Interviewer: The target is a bacterial PilZ domain-containing protein, with this sequence: MNLFSRERRRKERRQRMATVVFTVQSGRDPSRVSSPVTGVVRDLSTLGMSVITPKIAPDGIHVMYDTLMTTRNRVDATVFVEGDPPVHVTGRVVWFRGAEEPKGSYVFGMQFDQPTAEFEEGLNLK

The starting minibinder is: QIDRTKLYFKLLNLLSIIDVLKEQGVDKKVINEANRIFEKAVKAYKEGNLKEVEKLIEQVKEVLKDYAKEFLPYV

Folding the sequences together gives this model.
């Protein structure tokens, strides 16, 4: 039984594969940019996405904050939706958690800096 | 045993939740009370008083419980 979707974004989902390659830039020191990380897109909309990632703090730069200060880190990402051209997005992570699958991975949710019209129909995983 | 990294992650999520709720226009008295307790939790964390951090995290969650239902499972 896969009745898991109670989040706002679930009604906009598409049934296609999507991956993402992202980097994290420190908000306190913008010259600090992480190596790229490849993740799996869980949910995708014009306003944001959630991502399953093997790393939550690539090169020591956490996707949300470097420290318990108010300056947010920034995520630059390229989203690859099966059958579509790649789409570049930027934004900020607003929540994260440990993921059950794969073990040792994480899930984060990010808000895009600008609404991304290329995702108007959203994304559903098949 | 109290996991310092898990508490740090909870504090990061709380920081973000409070910021998001403030942007959404949640009652300033609620935000100020949550921030006051959160700042105490950060201080306790830096001092290594992890039992106090756990207690203060639960107090912040209680203050925010009616405003952040979709976010609190992450804390």
């Amino acid at each position: 039984m896969n009745l898991f979707s109670r989040e706002r974004r679930r009604k906009e989902r598409r049934q296609r594969m999507a991956t993402v390659v992202f980097t994290v830039q420190s908000g306190r020191d913008p010259s600090r940019v992480s190596s790229p990380v490849t993740g799996v897109v869980r949910d995708l909309s014009t306003l944001g996405m959630s991502v399953i990632t093997p790393k939550i703090a690539p090169d020591g730069i956490h996707v949300m904050y470097d420290t318990l200060m108010t300056t947010r880190n920034r995520v630059d990402a390229t989203v690859f939706v099966e059958g579509d051209p790649p789409v570049h997005v930027t934004g900020r992570v607003v929540w994260f958690r440990g993921a059950e699958e794969p073990k040792g991975s994480y899930v984060f949710g990010m808000q895009f800096d600008q609404p991304t019209a290329e995702f108007e129909e959203g994304l559903n995983l098949k | 045993q109290i996991d310092r990294t898990k508490l740090y992650f909870k504090l990061l999520n709380l920081l973000s939740i409070i910021d998001v709720l403030k942007e959404q226009g949640v009652d300033k008295k609620v935000i100020n009370e949550a921030n006051r307790i959160f700042e105490k939790a950060v201080k306790a964390y830096k001092e290594g008083n992890l039992k106090e951090v756990e207690k203060l995290i639960e107090q912040v969650k209680e203050v925010l419980k009616d405003y952040a239902k979709e976010f609190l499972p992450y804390v």

Designer: All structures and binding effects here are predictions; none of these binders has been made or tested.

Interviewer: The first mutant carries S16N and V20I, in the binder's first helix. Ser16 rests against target Tyr65 and hydrogen-bonds to target Arg72 and the Val94 backbone, while binder Val20 touches Val94. Does the pair tend to improve or spoil binding?

Designer: It spoils predicted binding badly, and no reliable bound arrangement emerges. Asparagine may be too large for the serine's niche, though either substitution could be responsible. The starting design remains the template, the best design so far.

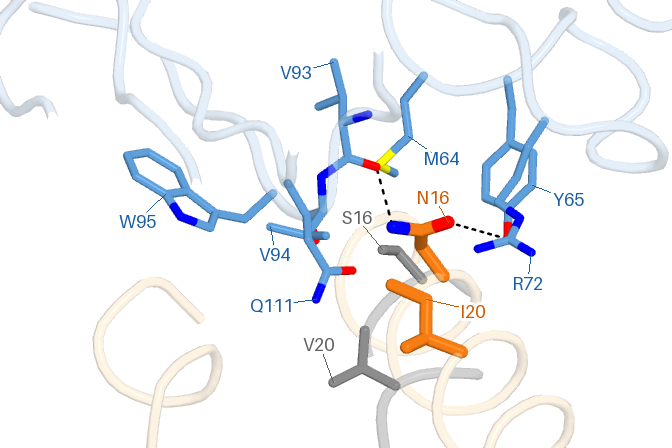
S16N and V20I near target Tyr65, Arg72 and Val94, with old side chains gray, new ones orange and target residues blue. Here and below, any dashes link polar atoms that lie close in one sampled model; a bond that most other predictions lack is treated as absent in the text.

Interviewer: Next come N13Y and S16W. Binder Asn13 touches target Phe96 and hydrogen-bonds to its backbone, a helical turn from Ser16. True or false: this mutant binds less well than the template.

Designer: True, it is predicted to bind far less well, with no trustworthy placement. Two bulky rings probably crowd the target strand where small polar groups reach the backbone.

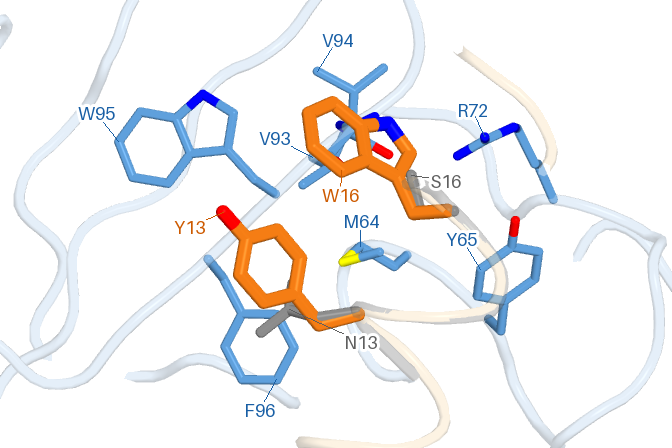
S16W and N13Y overlaid on the template's pose, near target Tyr65, Val94 and Phe96.

Interviewer: F9W enlarges a binder ring that lies on target Phe96, and S16V removes the hydrogen-bonding hydroxyl. Can they be regarded as beneficial?

Designer: No, the computed effect is severely detrimental, leaving the complex uncertain. Valine is fairly small but has no polar side-chain group, so modest size may not be enough there.

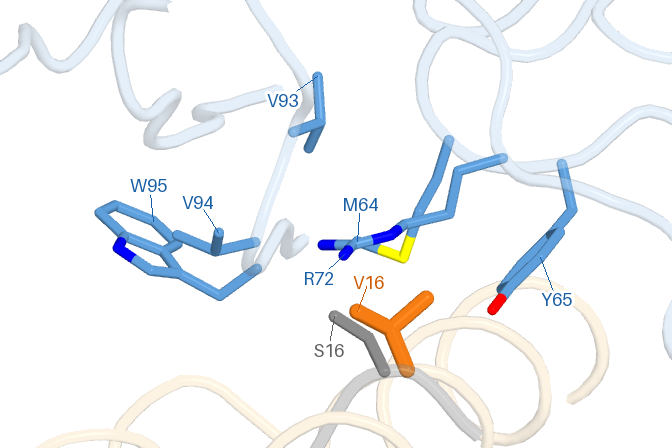
S16V beside target Tyr65, Arg72 and Val94.

Interviewer: S16P replaces the same serine, alongside Y45F in the second helix, where binder Tyr45 only grazes target Leu68. A help, a hindrance or neither?

Designer: A major hindrance in the prediction, which gives no dependable pose. Proline is the likelier cause, since it lacks the hydroxyl and tends to disrupt helices.

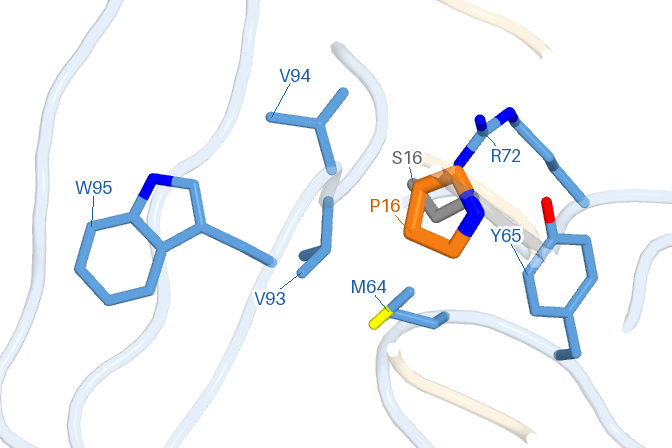
S16P overlaid on the template's pose, near target Tyr65, Arg72 and Val94.

Interviewer: S16G removes the serine's side chain, and E23D shortens binder Glu23, which forms a salt bridge with target Arg92. Is binding tightened or loosened?

Designer: Greatly loosened, by the look of the model, with no convincing fit. Glycine cannot supply side-chain hydrogen bonds and makes helices more flexible, while aspartate may fall short of the arginine.

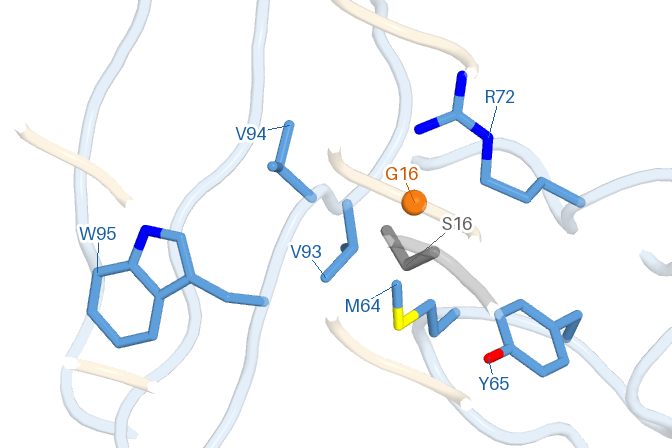
S16G beside target Tyr65, Arg72 and Val94.

Interviewer: Binder Leu12 nestles among target His62, Tyr65, Leu68 and Phe96, and Tyr74, in the binder's end loop, lies against target Trp95 and Arg97. Is L12A with Y74D favourable?

Designer: No, it is predicted to be strongly unfavourable. Asp74 gains a salt bridge to Arg97 but leaves Trp95, and Ala12 keeps only Phe96. Binder Tyr8, Leu11 and Leu15 all lose target Leu68. The new charge pair and some added contacts elsewhere apparently cannot repay that lost hydrophobic packing.

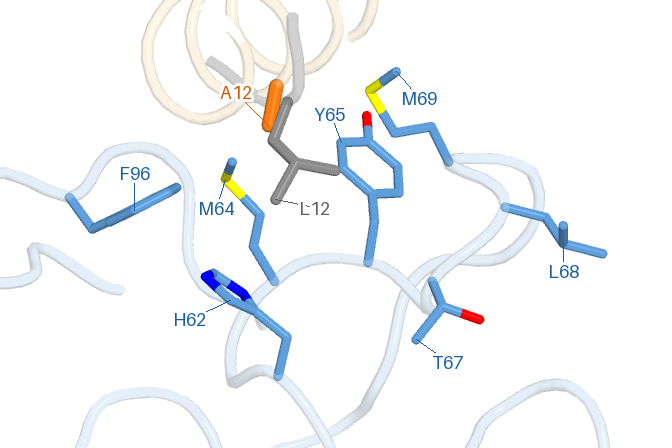
L12A among target His62, Tyr65, Leu68 and Phe96.

Interviewer: F9K and L11Q put polar side chains where the binder touches target Phe96 and Leu68, respectively. True or false: binding falls below the template's.

Designer: False; it is expected to bind about as well, and the template stays. Lys9 and Gln11 keep those contacts, and binder Asn13 also meets target Trp95. The carbon stretches of lysine and glutamine may provide enough packing at these positions.

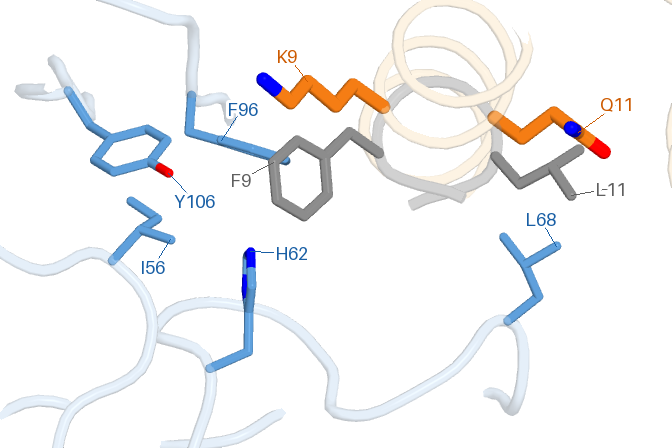
F9K and L11Q near target His62, Leu68 and Phe96.

Interviewer: What about F9L with F71G? Binder Phe9 touches target Phe96, and Phe71, in the end loop, leans on target Trp95. Is binding improved or spoiled?

Designer: Badly spoiled, according to the prediction, and the binder has no clear placement. Since position 9 can accept lysine, I suspect the glycine, which removes a whole ring and may slacken the loop.

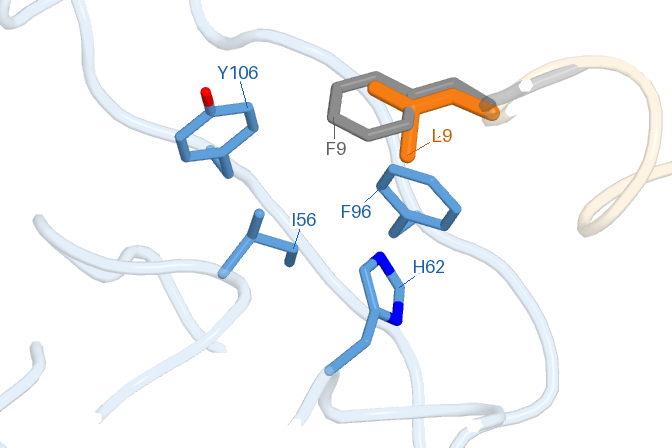
F9L overlaid on the template's pose, near target His62 and Phe96.

Interviewer: F9M and F71Y change those same partners of target Phe96 and Trp95. Do they count as beneficial?

Designer: Yes, they are beneficial to modelled binding, and both enter the template. Met9 keeps Phe96 and also reaches target Arg97, while Tyr71 stays on Trp95. Flexible methionine may follow the strand's surface better while tyrosine preserves aromatic packing, but their contributions cannot be separated.

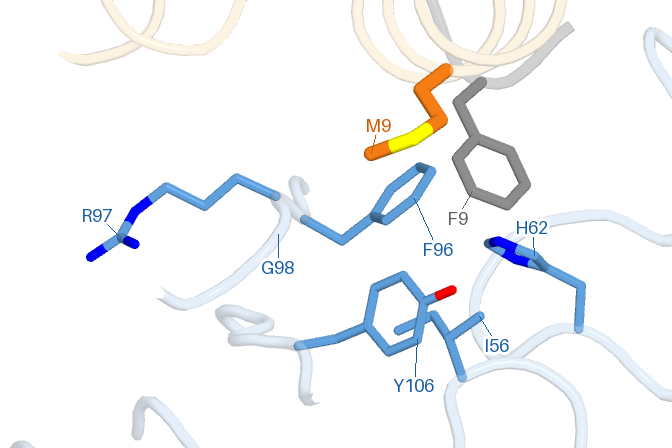
F9M beside target Phe96, Arg97 and Gly98.

Interviewer: L11A and L12V shorten two binder leucines that touch target Leu68, with Leu12 also meeting His62, Tyr65 and Phe96. What is your verdict: help, hindrance or neither?

Designer: A hindrance to predicted binding. Ala11 makes no lasting contact, and Val12 trades target His62 and Leu68 for Met64 and Met69. Binder Tyr8 and Leu15 lose Leu68 too, suggesting that the shorter side chains hold this target loop less well.

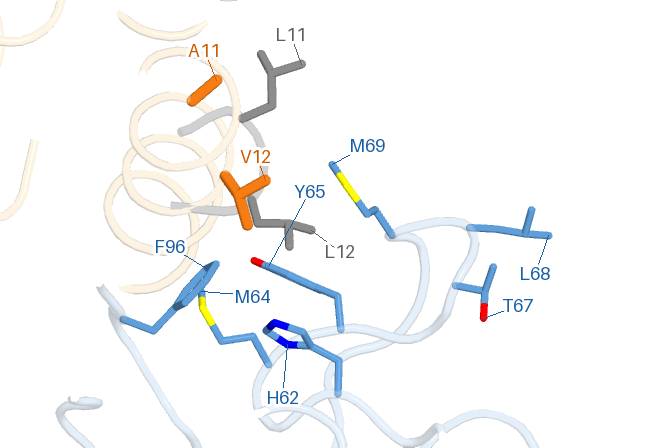
L12V and L11A near target Met64, Tyr65, Leu68 and Phe96.

Interviewer: Y8L changes a binder contact with target Leu68, and S16D replaces the serine bonded to target Arg72 and Val94. Does binding tighten or loosen?

Designer: It loosens sharply in the model, with no credible complex. An acid might seem suited to Arg72, but aspartate is larger than serine and cannot donate a hydrogen bond to a backbone carbonyl. That may be the problem, although Y8L could contribute.

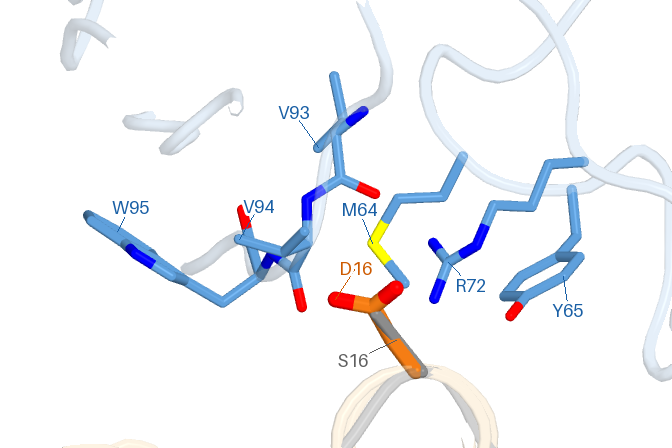
S16D overlaid on the template's pose, near target Tyr65, Arg72 and Val94.

Interviewer: N13D alters the binder's link to the target Phe96 backbone, and Y74H alters the ring against target Trp95 and Arg97. Is that a favourable change?

Designer: No, it is computed to be very unfavourable, and the pose is unresolved. Aspartate lacks asparagine's hydrogen-bond donor, which the backbone link may require, and histidine offers less packing surface than tyrosine.

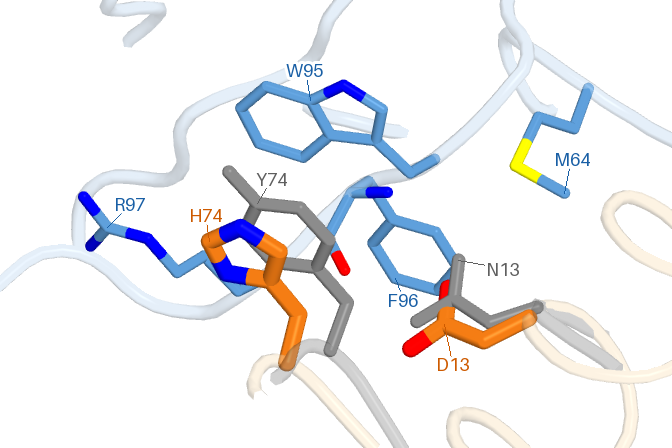
N13D and Y74H overlaid on the template's pose, near target Trp95, Phe96 and Arg97.

Interviewer: Binder Leu15 touches target Tyr65 and Leu68, and binder Asp19 pairs with target Arg72 and Arg92. Do L15K and D19W tend to improve or spoil binding?

Designer: They spoil it severely in the prediction. Trp19 lies against target Tyr65, Thr70 and Arg72 but cannot form salt bridges, and Lys15 keeps only Tyr65. Binder Tyr8, Leu11 and Leu12 also lose Leu68. Binder Glu23 picks up Arg72, seemingly too little to offset those losses.

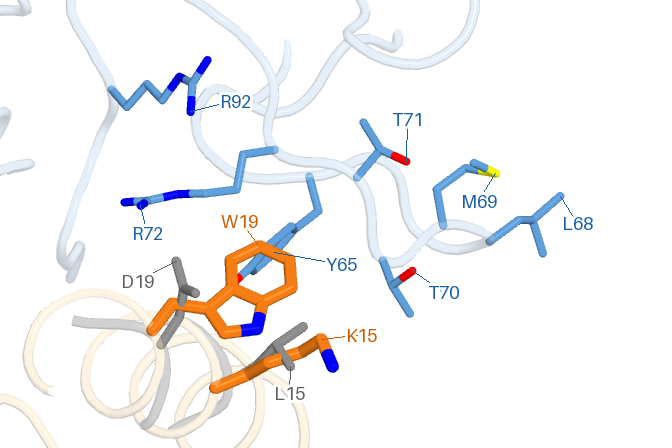
L15K and D19W near target Tyr65, Leu68, Arg72 and Arg92.

Interviewer: L12V again shortens the leucine between the target's loop and Phe96, now with Y74F, which takes the hydroxyl off the ring beside target Trp95 and Arg97. True or false: this binds less well than the template.

Designer: True, its predicted binding is weaker. Phe74 keeps both partners, but Val12 touches only target Met64 and Phe96, and binder Leu11 and Val42 lose target Leu68. Both mutants containing L12V fall behind, which suggests that leucine's reach matters.

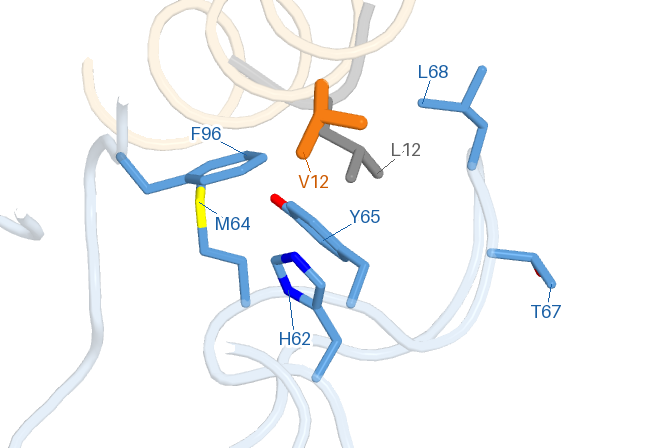
L12V among target Met64, Tyr65, Leu68 and Phe96.

Interviewer: I17T changes a first-helix residue with no persistent target contact, and V20I enlarges the binder side chain on target Val94. Can this pair be considered beneficial?

Designer: Yes, it is predicted to be beneficial, and both join the template. Ile20 still touches Val94, and Thr17 has no steady partner. Binder Ser16 loses its packing against Val94 but keeps the hydrogen bond, and binder Asp19 loses target Arg92, so the contacts do not explain the gain. The result does point to S16N as the likelier problem in the first mutant.

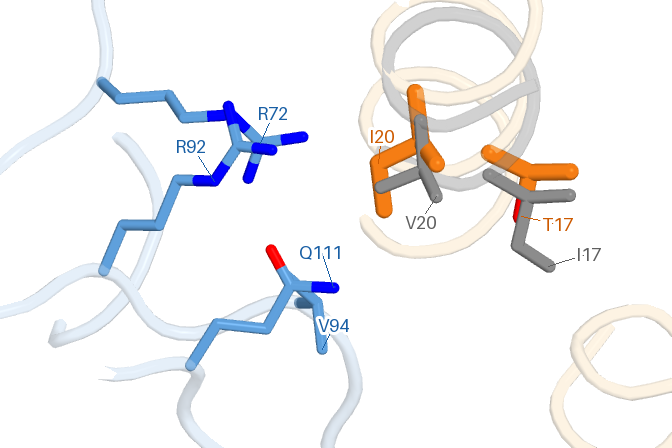
V20I and I17T near target Arg92, Val94 and Gln111.

Interviewer: D19W replaces the binder's salt bridge to target Arg72 with a ring, and I20S changes its contact with target Val94. Help, hindrance or neither?

Designer: A large hindrance to expected binding, with no reliable arrangement to inspect. Giving up a charge pair and the neighbouring hydrophobic contact probably leaves this end of the helix poorly anchored.

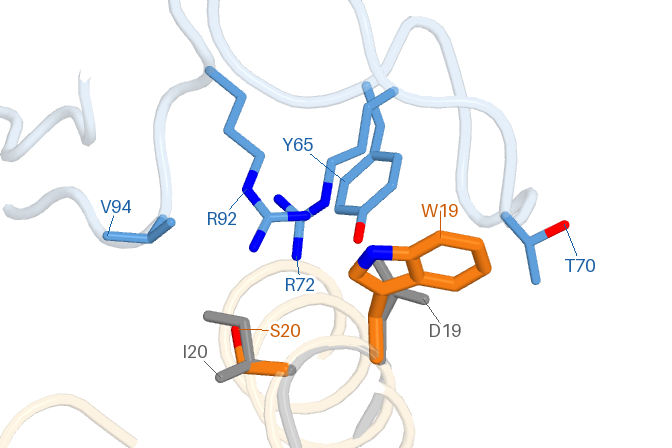
D19W and I20S overlaid on the template's pose, near target Arg72, Arg92 and Val94.

Interviewer: Which design is best overall?

Designer: The template carrying F9M, I17T, V20I and F71Y. It is predicted to bind better than the start, with a confidently modelled interface: QIDRTKLYMKLLNLLSTIDILKEQGVDKKVINEANRIFEKAVKAYKEGNLKEVEKLIEQVKEVLKDYAKEYLPYV

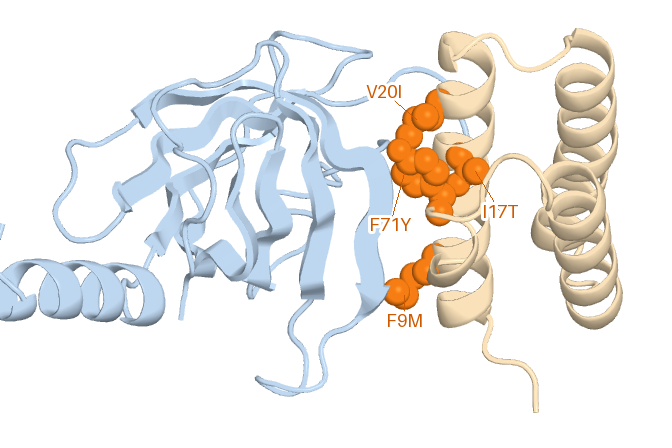
The final complex, with the target pale blue, the binder pale orange and the side chains from F9M, I17T, V20I and F71Y as orange spheres.

Interviewer: What does this target want from a binder?

Designer: The substitutions come in pairs, so preferences at single positions are inferences. The predictions favour a helix with small hydrogen-bonding side chains facing the target's strand: Asn13 for the Phe96 backbone, and Ser16 for the Val94 backbone and Arg72. Every mutant replacing either fares far worse.

They also favour hydrophobic cover for the target's loop, with binder Leu12 central and Tyr8, Leu11, Leu15 and Val42 around target Leu68. Farther along, binder Ile20 suits target Val94, and the acids Asp19 and Glu23 complement target Arg72 and Arg92. Aromatic rings are favoured at binder positions 71 and 74, near target Trp95, although only Tyr74 is a clear contact in the final model.

Binder positions 9 and 11 look more forgiving, accepting long polar side chains that still pack. The predictions argue against shortening Leu12, putting tryptophan at 19, stripping the rings from the end loop, or making changes that pull the binder's hydrophobic patch away from target Leu68.